User: The target is a DUF3168 domain-containing protein from Paenibacillaceae.

Target sequence: MNKVISLRIALRTLLGAVHSRVFYEIAPEDAEYPLGSFLLSNSYDDGTMENFVLEVDGWDSPEDGDTTALETLMDAFDKAIHKQVIRTNGMAFIIYRENRLPLDDPDKRLRGRRIIYQVRTFGGG

Starting binder: MSKIKEAFVIKNKKDEVVAYLIIFEDGGANLVPITDLDEELAEFVLEYFGDKASVPEKEAEEVIEKLKKLGLSVEPTSVEEVKKKFGLN

All structures and binding effects here are model predictions, not experimental findings.

Say whether I22V is predicted to hurt or help the binder's hold on the target.

Advisor: Neither, by the prediction. Position 22 lies in the binder's second strand and has no lasting contact with the target as isoleucine or valine. Binder L37 picks up a backbone hydrogen bond with target R87, and V45 meets target I9, to no net benefit. The starting binder remains the working design.

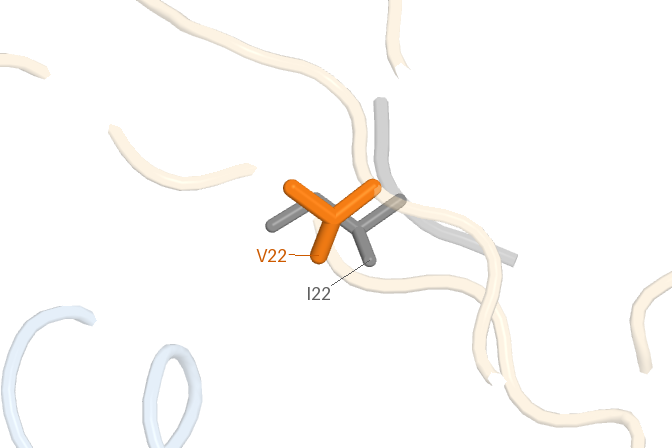
Binder edit I22V, with no target residue near enough to draw; close-ups show old side chains in gray, new ones in orange and target residues in blue. Each close-up shows one of several predicted models, with close polar atoms joined by dashes; some don't hold up in repeat predictions, and the text doesn't count them.

User: I'd welcome your opinion on whether V45I pushes the predicted affinity up or down.

Advisor: Neither direction, it seems. V45, in the binder's first helix, only grazes target I9 and R12. Isoleucine adds a carbon and settles against I9, but that small hydrophobic contact apparently counts for little. Valine stays.

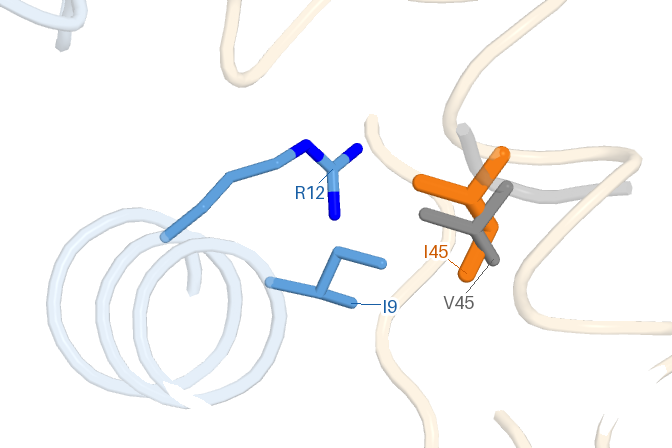
Binder edit V45I with target I9 and R12.

User: Is the S2D variant expected to bind worse?

Advisor: Yes, far worse in the model. S2, in the binder's opening loop, lies against target H19 and hydrogen bonds with H19 and S20. With aspartate, the binder has no reliable predicted placement. Serine's small hydroxyl can both donate and accept hydrogen bonds, whereas a charged carboxylate only accepts, which may disrupt this network. The edit is dropped.

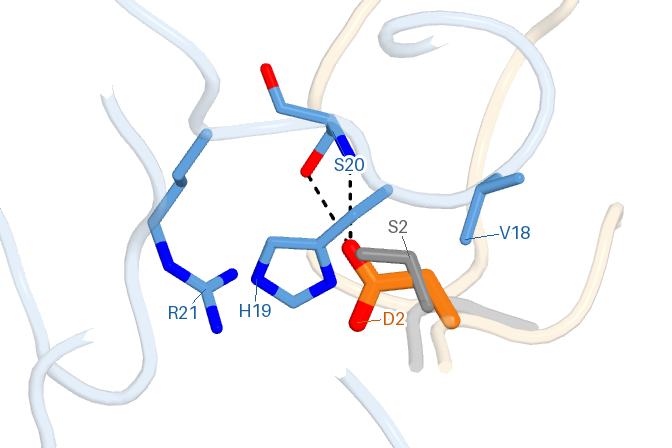
Binder edit S2D with target V18, H19, S20 and R21.

User: Does A53W hurt or help predicted binding?

Advisor: It hurts. Binder A53 sits in a loop, where its backbone hydrogen bonds with target R12 and V22 and the residue nestles against V22. The model cannot place the tryptophan variant with confidence. A backbone held so close to the target probably leaves no room for a large ring, and alanine is retained.

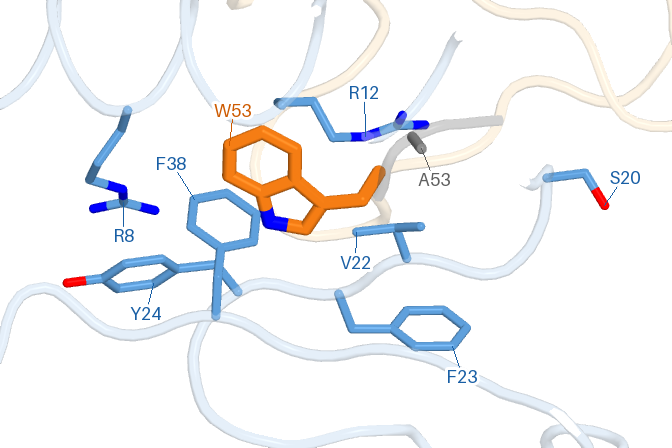
Binder edit A53W with target residues including R12, V22, F23 and Y24.

User: Would you expect A53L to push affinity up or down?

Advisor: Down, according to the model. Leucine is smaller than tryptophan, yet it too leaves the binding arrangement uncertain, so its contacts cannot be described. A hydrophobic side chain might seem suited to target V22, but the likely constraint is space beside alanine's backbone bonds. A53 stays.

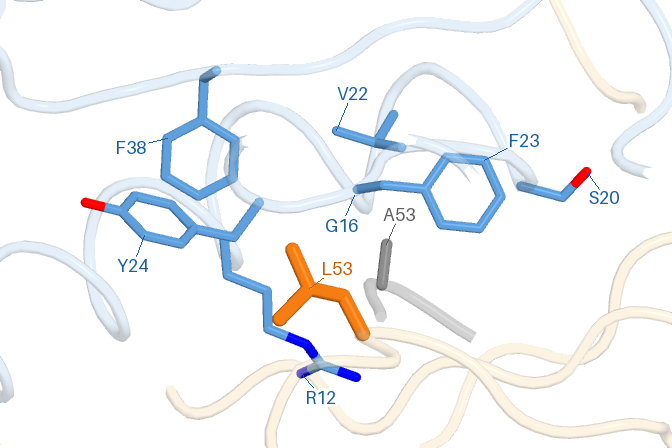
Binder edit A53L with target residues including R12, G16, V22 and F23.

User: Is the G28T variant predicted to bind worse?

Advisor: Yes, worse. G28, in the binder's third strand, just brushes target S20, and the threonine variant yields no trustworthy model of the complex. So faint a contact does not explain the result. Threonine may crowd the site or resist a backbone shape that glycine allows. The edit is set aside.

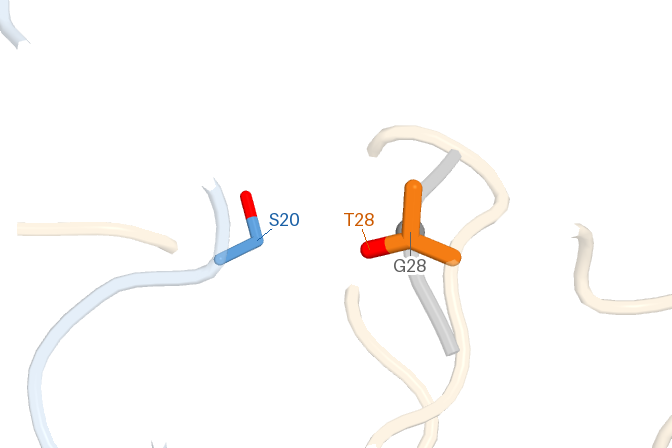
Binder edit G28T with target S20.

User: Say whether T35L hurts or helps in the model.

Advisor: It helps predicted binding greatly. T35, in the loop after the binder's third strand, has no consistent contact with the target. Leucine reaches A10 and L14 on the target's helix, and binder D36 gains a backbone hydrogen bond with target R87. The longer, nonpolar side chain plausibly covers a hydrophobic patch that threonine leaves unused. T35L enters the working design.

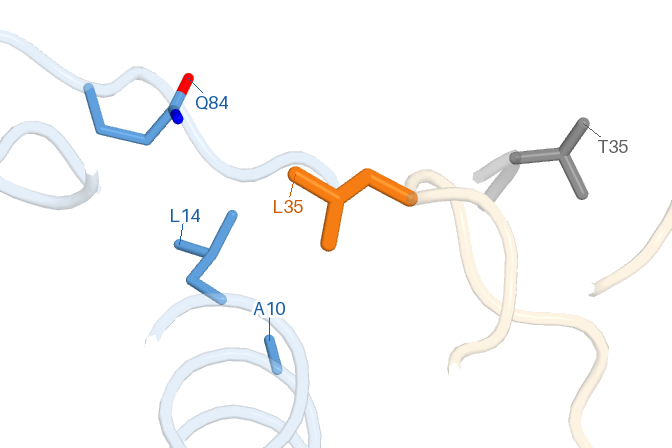
Binder edit T35L with target A10, L14 and Q84.

User: What is your view of P33L together with D51N: predicted affinity up or down?

Advisor: Up. In the binder's third strand, P33 rests against target T13, while L33 forms a backbone hydrogen bond to it, perhaps using the amide hydrogen that proline lacks. In the binder's loop, N51 gives up aspartate's salt bridge with target R8. It keeps the backbone pairing and close contact with target Y24, and adds a side-chain hydrogen bond to that residue's backbone. Either edit could be responsible, and both are carried forward.

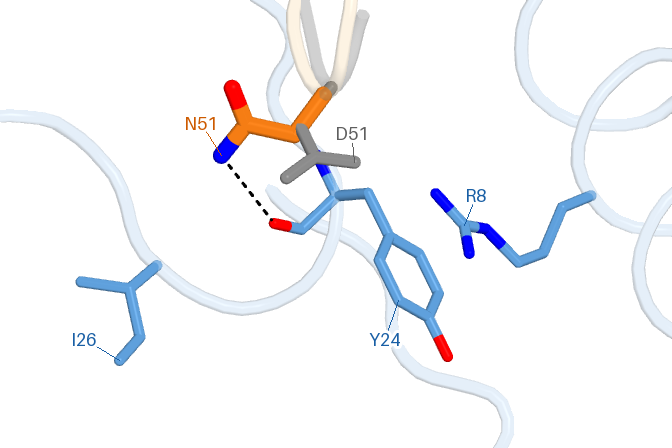
Binder edit D51N with target R8, Y24 and I26.

User: Is the A42Q variant going to bind worse, by the prediction?

Advisor: No, about equally. A42, in the binder's first helix, touches target M1 and I9. Glutamine preserves those contacts and hydrogen bonds to target S6 and T88. Meanwhile binder L35 trades target A10 and T13 for Q84, and L37 trades I9 for A10. The new bonds may merely offset that rearrangement. Alanine stays.

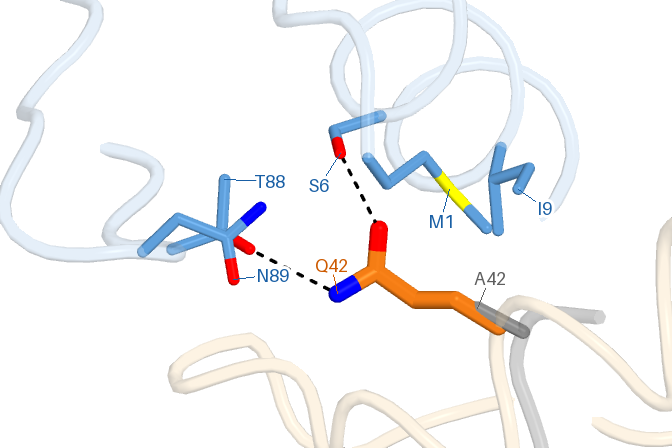
Binder edit A42Q with target M1, S6, I9, T88 and N89.

User: Tell me whether F49N is expected to hurt or help binding.

Advisor: It hurts badly in the prediction. Position 49, in the binder's first helix, only skims target R12 with either side chain, so direct contact does not explain the loss. Some contacts form elsewhere, but binder S2 and L31 lose backbone bonds to target V18 and R12, and L35 leaves T13. The aromatic ring may support the binder's own fold in a way that small, polar asparagine cannot. F49 is kept.

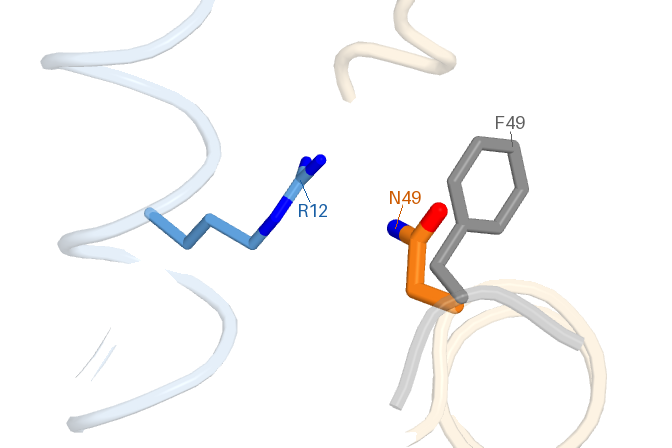
Binder edit F49N with target R12.

User: Do V45L and N51H together move the computed affinity up or down?

Advisor: Down. Binder V45 leans on target R12 in the working design, and leucine extends that contact to I9. Histidine at binder position 51 loses asparagine's hydrogen bonds and close fit with target Y24, with no stable contact in their place. That loss is a plausible cause, but the two edits cannot be separated here. Neither is adopted.

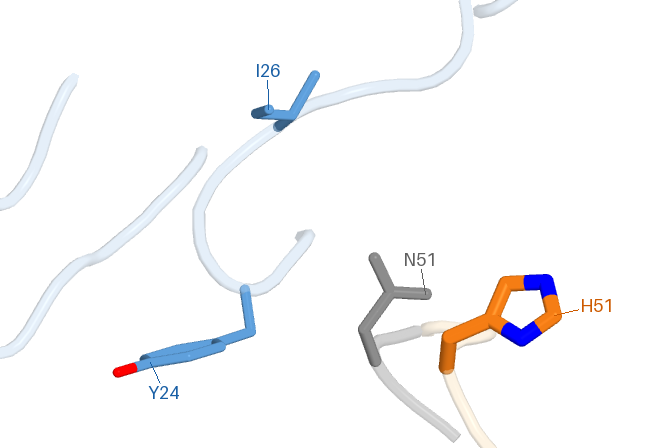
Binder edit N51H with target Y24 and I26.

User: Is A42L expected to make the binder worse?

Advisor: Yes, predicted binding is weaker. Leucine keeps alanine's contacts with target M1 and I9 and adds S6. Despite a few gains elsewhere, binder S2 and L31 lose their backbone bonds to target V18 and R12, and L35 slips off A10. Since glutamine is tolerated here, size alone is an unlikely explanation; leucine's branched, nonpolar end may fit poorly beside the hydroxyls of target S6 and T88. A42 remains.

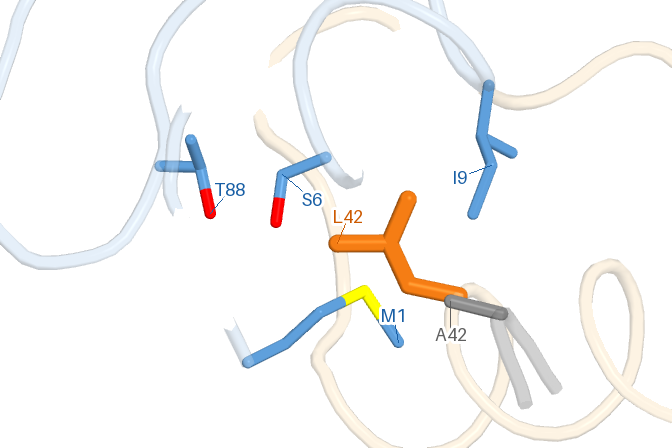
Binder edit A42L with target M1, S6, I9 and T88.

User: Say whether F24H with L35I hurts or helps modelled binding.

Advisor: The pair hurts. In the binder's second strand, H24 keeps phenylalanine's contact with target S20 and adds a hydrogen bond to the backbone of A17. Binder L35 spans target A10, T13, L14 and I86, whereas isoleucine retains only L14, and binder L37 also loses target I9. Branching nearer the backbone may cover this patch less well, though F24H could share the blame. Both edits are dropped.

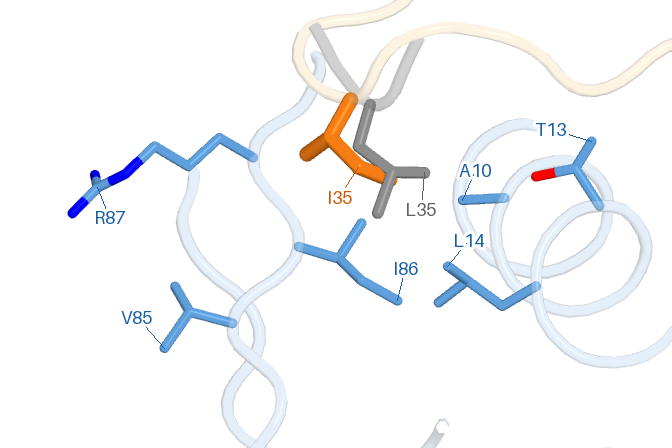
Binder edit L35I with target residues including A10, T13, L14 and I86.

User: I'd welcome your opinion on which way V45M shifts predicted affinity.

Advisor: Downward. Methionine keeps valine's contact with target R12 and reaches I9, while binder L35 loses target T13. Isoleucine and leucine at 45 also reach I9 without their candidates improving, so extra bulk seems to offer little here. Methionine's long, flexible chain may disturb the neighboring fit. Valine stays.

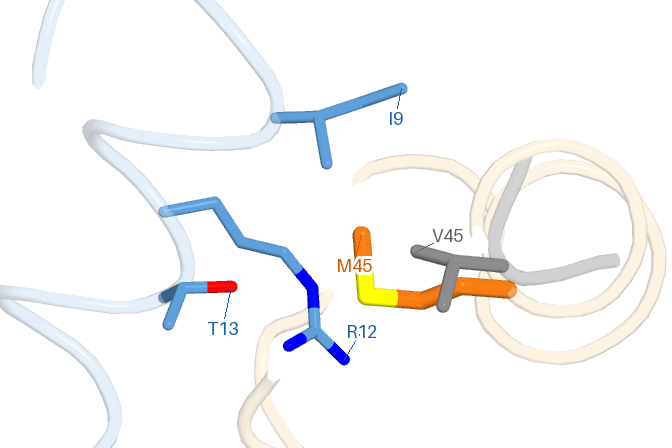
Binder edit V45M with target I9, R12 and T13.

User: Will the A53V variant bind worse in the model?

Advisor: Yes, much worse. Valine still touches target V22 and keeps the backbone bond to R12, which it now also presses against, but alanine's backbone pairing with V22 disappears. Binder K52, S54 and L35 lose target F23, S20 and T13 respectively, while L46 gains M1. Even this modest enlargement seems to pry the loop out of position, so it is not kept.

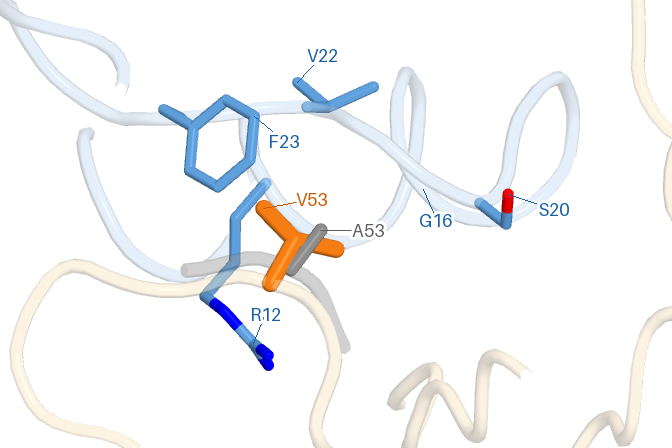
Binder edit A53V with target R12, G16, S20, V22 and F23.

User: Does V32L hurt or help the predicted binding?

Advisor: It helps. Position 32, in the binder's third strand, lies against target T13 and A17 with either side chain. Binder F24 gains target H19 and F86 gains T13, while L35 loses L14. Leucine's longer reach may fill the space over these small helix residues more snugly, although its unchanged partners leave the cause uncertain. V32L joins the working design.

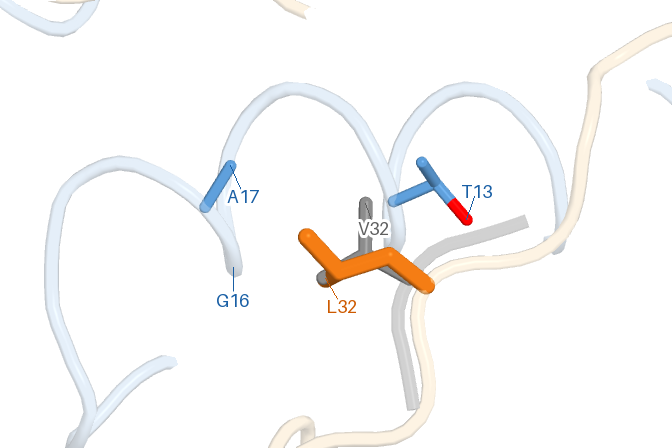
Binder edit V32L with target T13, G16 and A17.

User: And A53K: does the expected affinity go up or down?

Advisor: Sharply down. Lysine loses alanine's backbone bonds to target R12 and V22 and touches F23 instead. Binder N30 also loses its hydrogen bond to target R12, and L35 loses both T13 and a backbone bond to T88. Tryptophan, leucine and valine fare poorly here too, so crowding is the likeliest shared cause, perhaps compounded by a positive charge near target R12. Alanine remains.

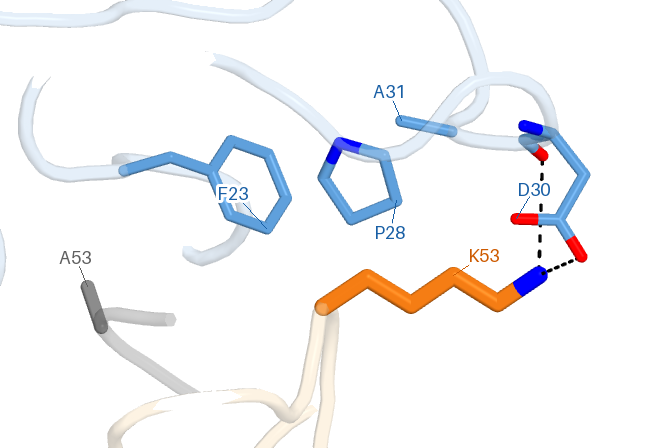
Binder edit A53K with target F23, P28, D30 and A31, the old binder laid onto the new pose.

User: Is the L37I variant predicted to bind worse?

Advisor: No, about the same. L37, in the loop before the binder's first helix, contacts target M1, S6 and I9 and makes a backbone bond to T88. Isoleucine keeps I9 and that bond, exchanging M1 and S6 for A10. Binder L35 loses its links to target T13 and T88, with little apparent cost. The site seems to accept either shape, and leucine stays.

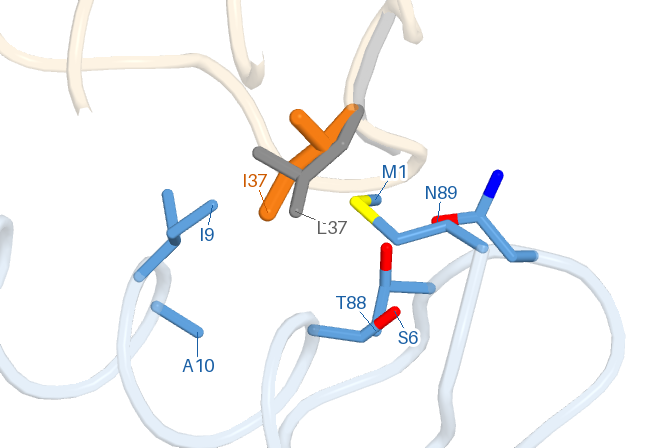
Binder edit L37I with target residues including M1, S6, I9, A10 and T88.

User: Say whether L37E plus N51L is expected to hurt or help binding.

Advisor: Neither, in the model. Glutamate at binder position 37 gives up all of leucine's contacts, and binder L35 again loses target T13 and T88. At binder position 51, leucine cannot make asparagine's side-chain bonds to the backbone of target Y24 and I26, but it keeps the backbone pairing and close contact with Y24. The contacts do not explain why those losses cost so little; both edits may be mild, or one may offset the other. Neither is carried forward.

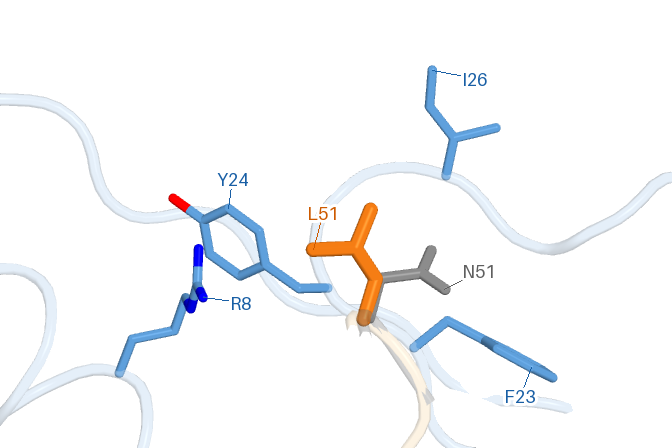
Binder edit N51L with target R8, F23, Y24 and I26.

User: Which design comes out best, and what does this target want from a binder?

Advisor: The best is the working design with V32L, P33L, T35L and D51N. It is predicted to bind far better than the starting binder, with a confidently modelled interface.

Final binder: MSKIKEAFVIKNKKDEVVAYLIIFEDGGANLLLILDLDEELAEFVLEYFGNKASVPEKEAEEVIEKLKKLGLSVEPTSVEEVKKKFGLN

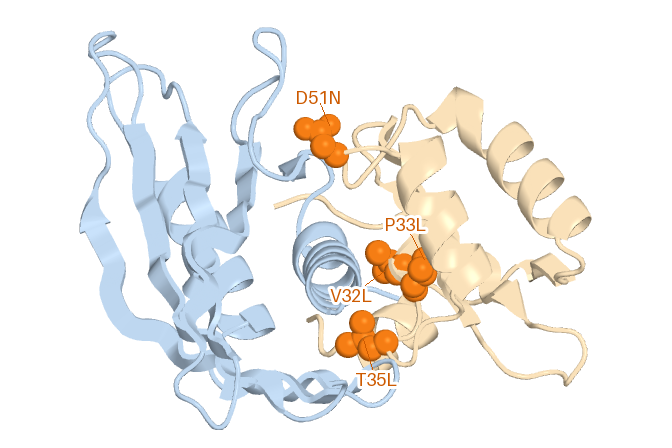
The whole final complex, with the target in pale blue, the binder in pale orange and side chains that differ from the start as orange spheres.

The predictions favor nonpolar cover along the target's helix. Leucine at binder position 35, against target A10, T13 and I86 in the final design, brings the largest gain, and leucine at 32 adds to it over T13 and A17. L33, with its backbone bond to target T13, is favored jointly with N51.

Beside the target's strand, the predictions favor close backbone contact. Binder position 53 needs to stay small, with alanine preferred to every replacement tried, apparently to preserve the bonds to target R12 and V22. At binder position 51, pairing with the backbone of target Y24 seems more useful than a salt bridge to R8, though that rests on paired edits. Serine at binder position 2 suits target H19 and S20, and G28 and F49 are worth keeping despite their faint contacts.

Binder positions 22 and 37 look more forgiving. The predictions argue against aspartate at 2, threonine at 28, asparagine at 49 and added bulk at 53. They also discourage leucine at 42 and methionine at 45, where touching more of the target comes with weaker predicted binding.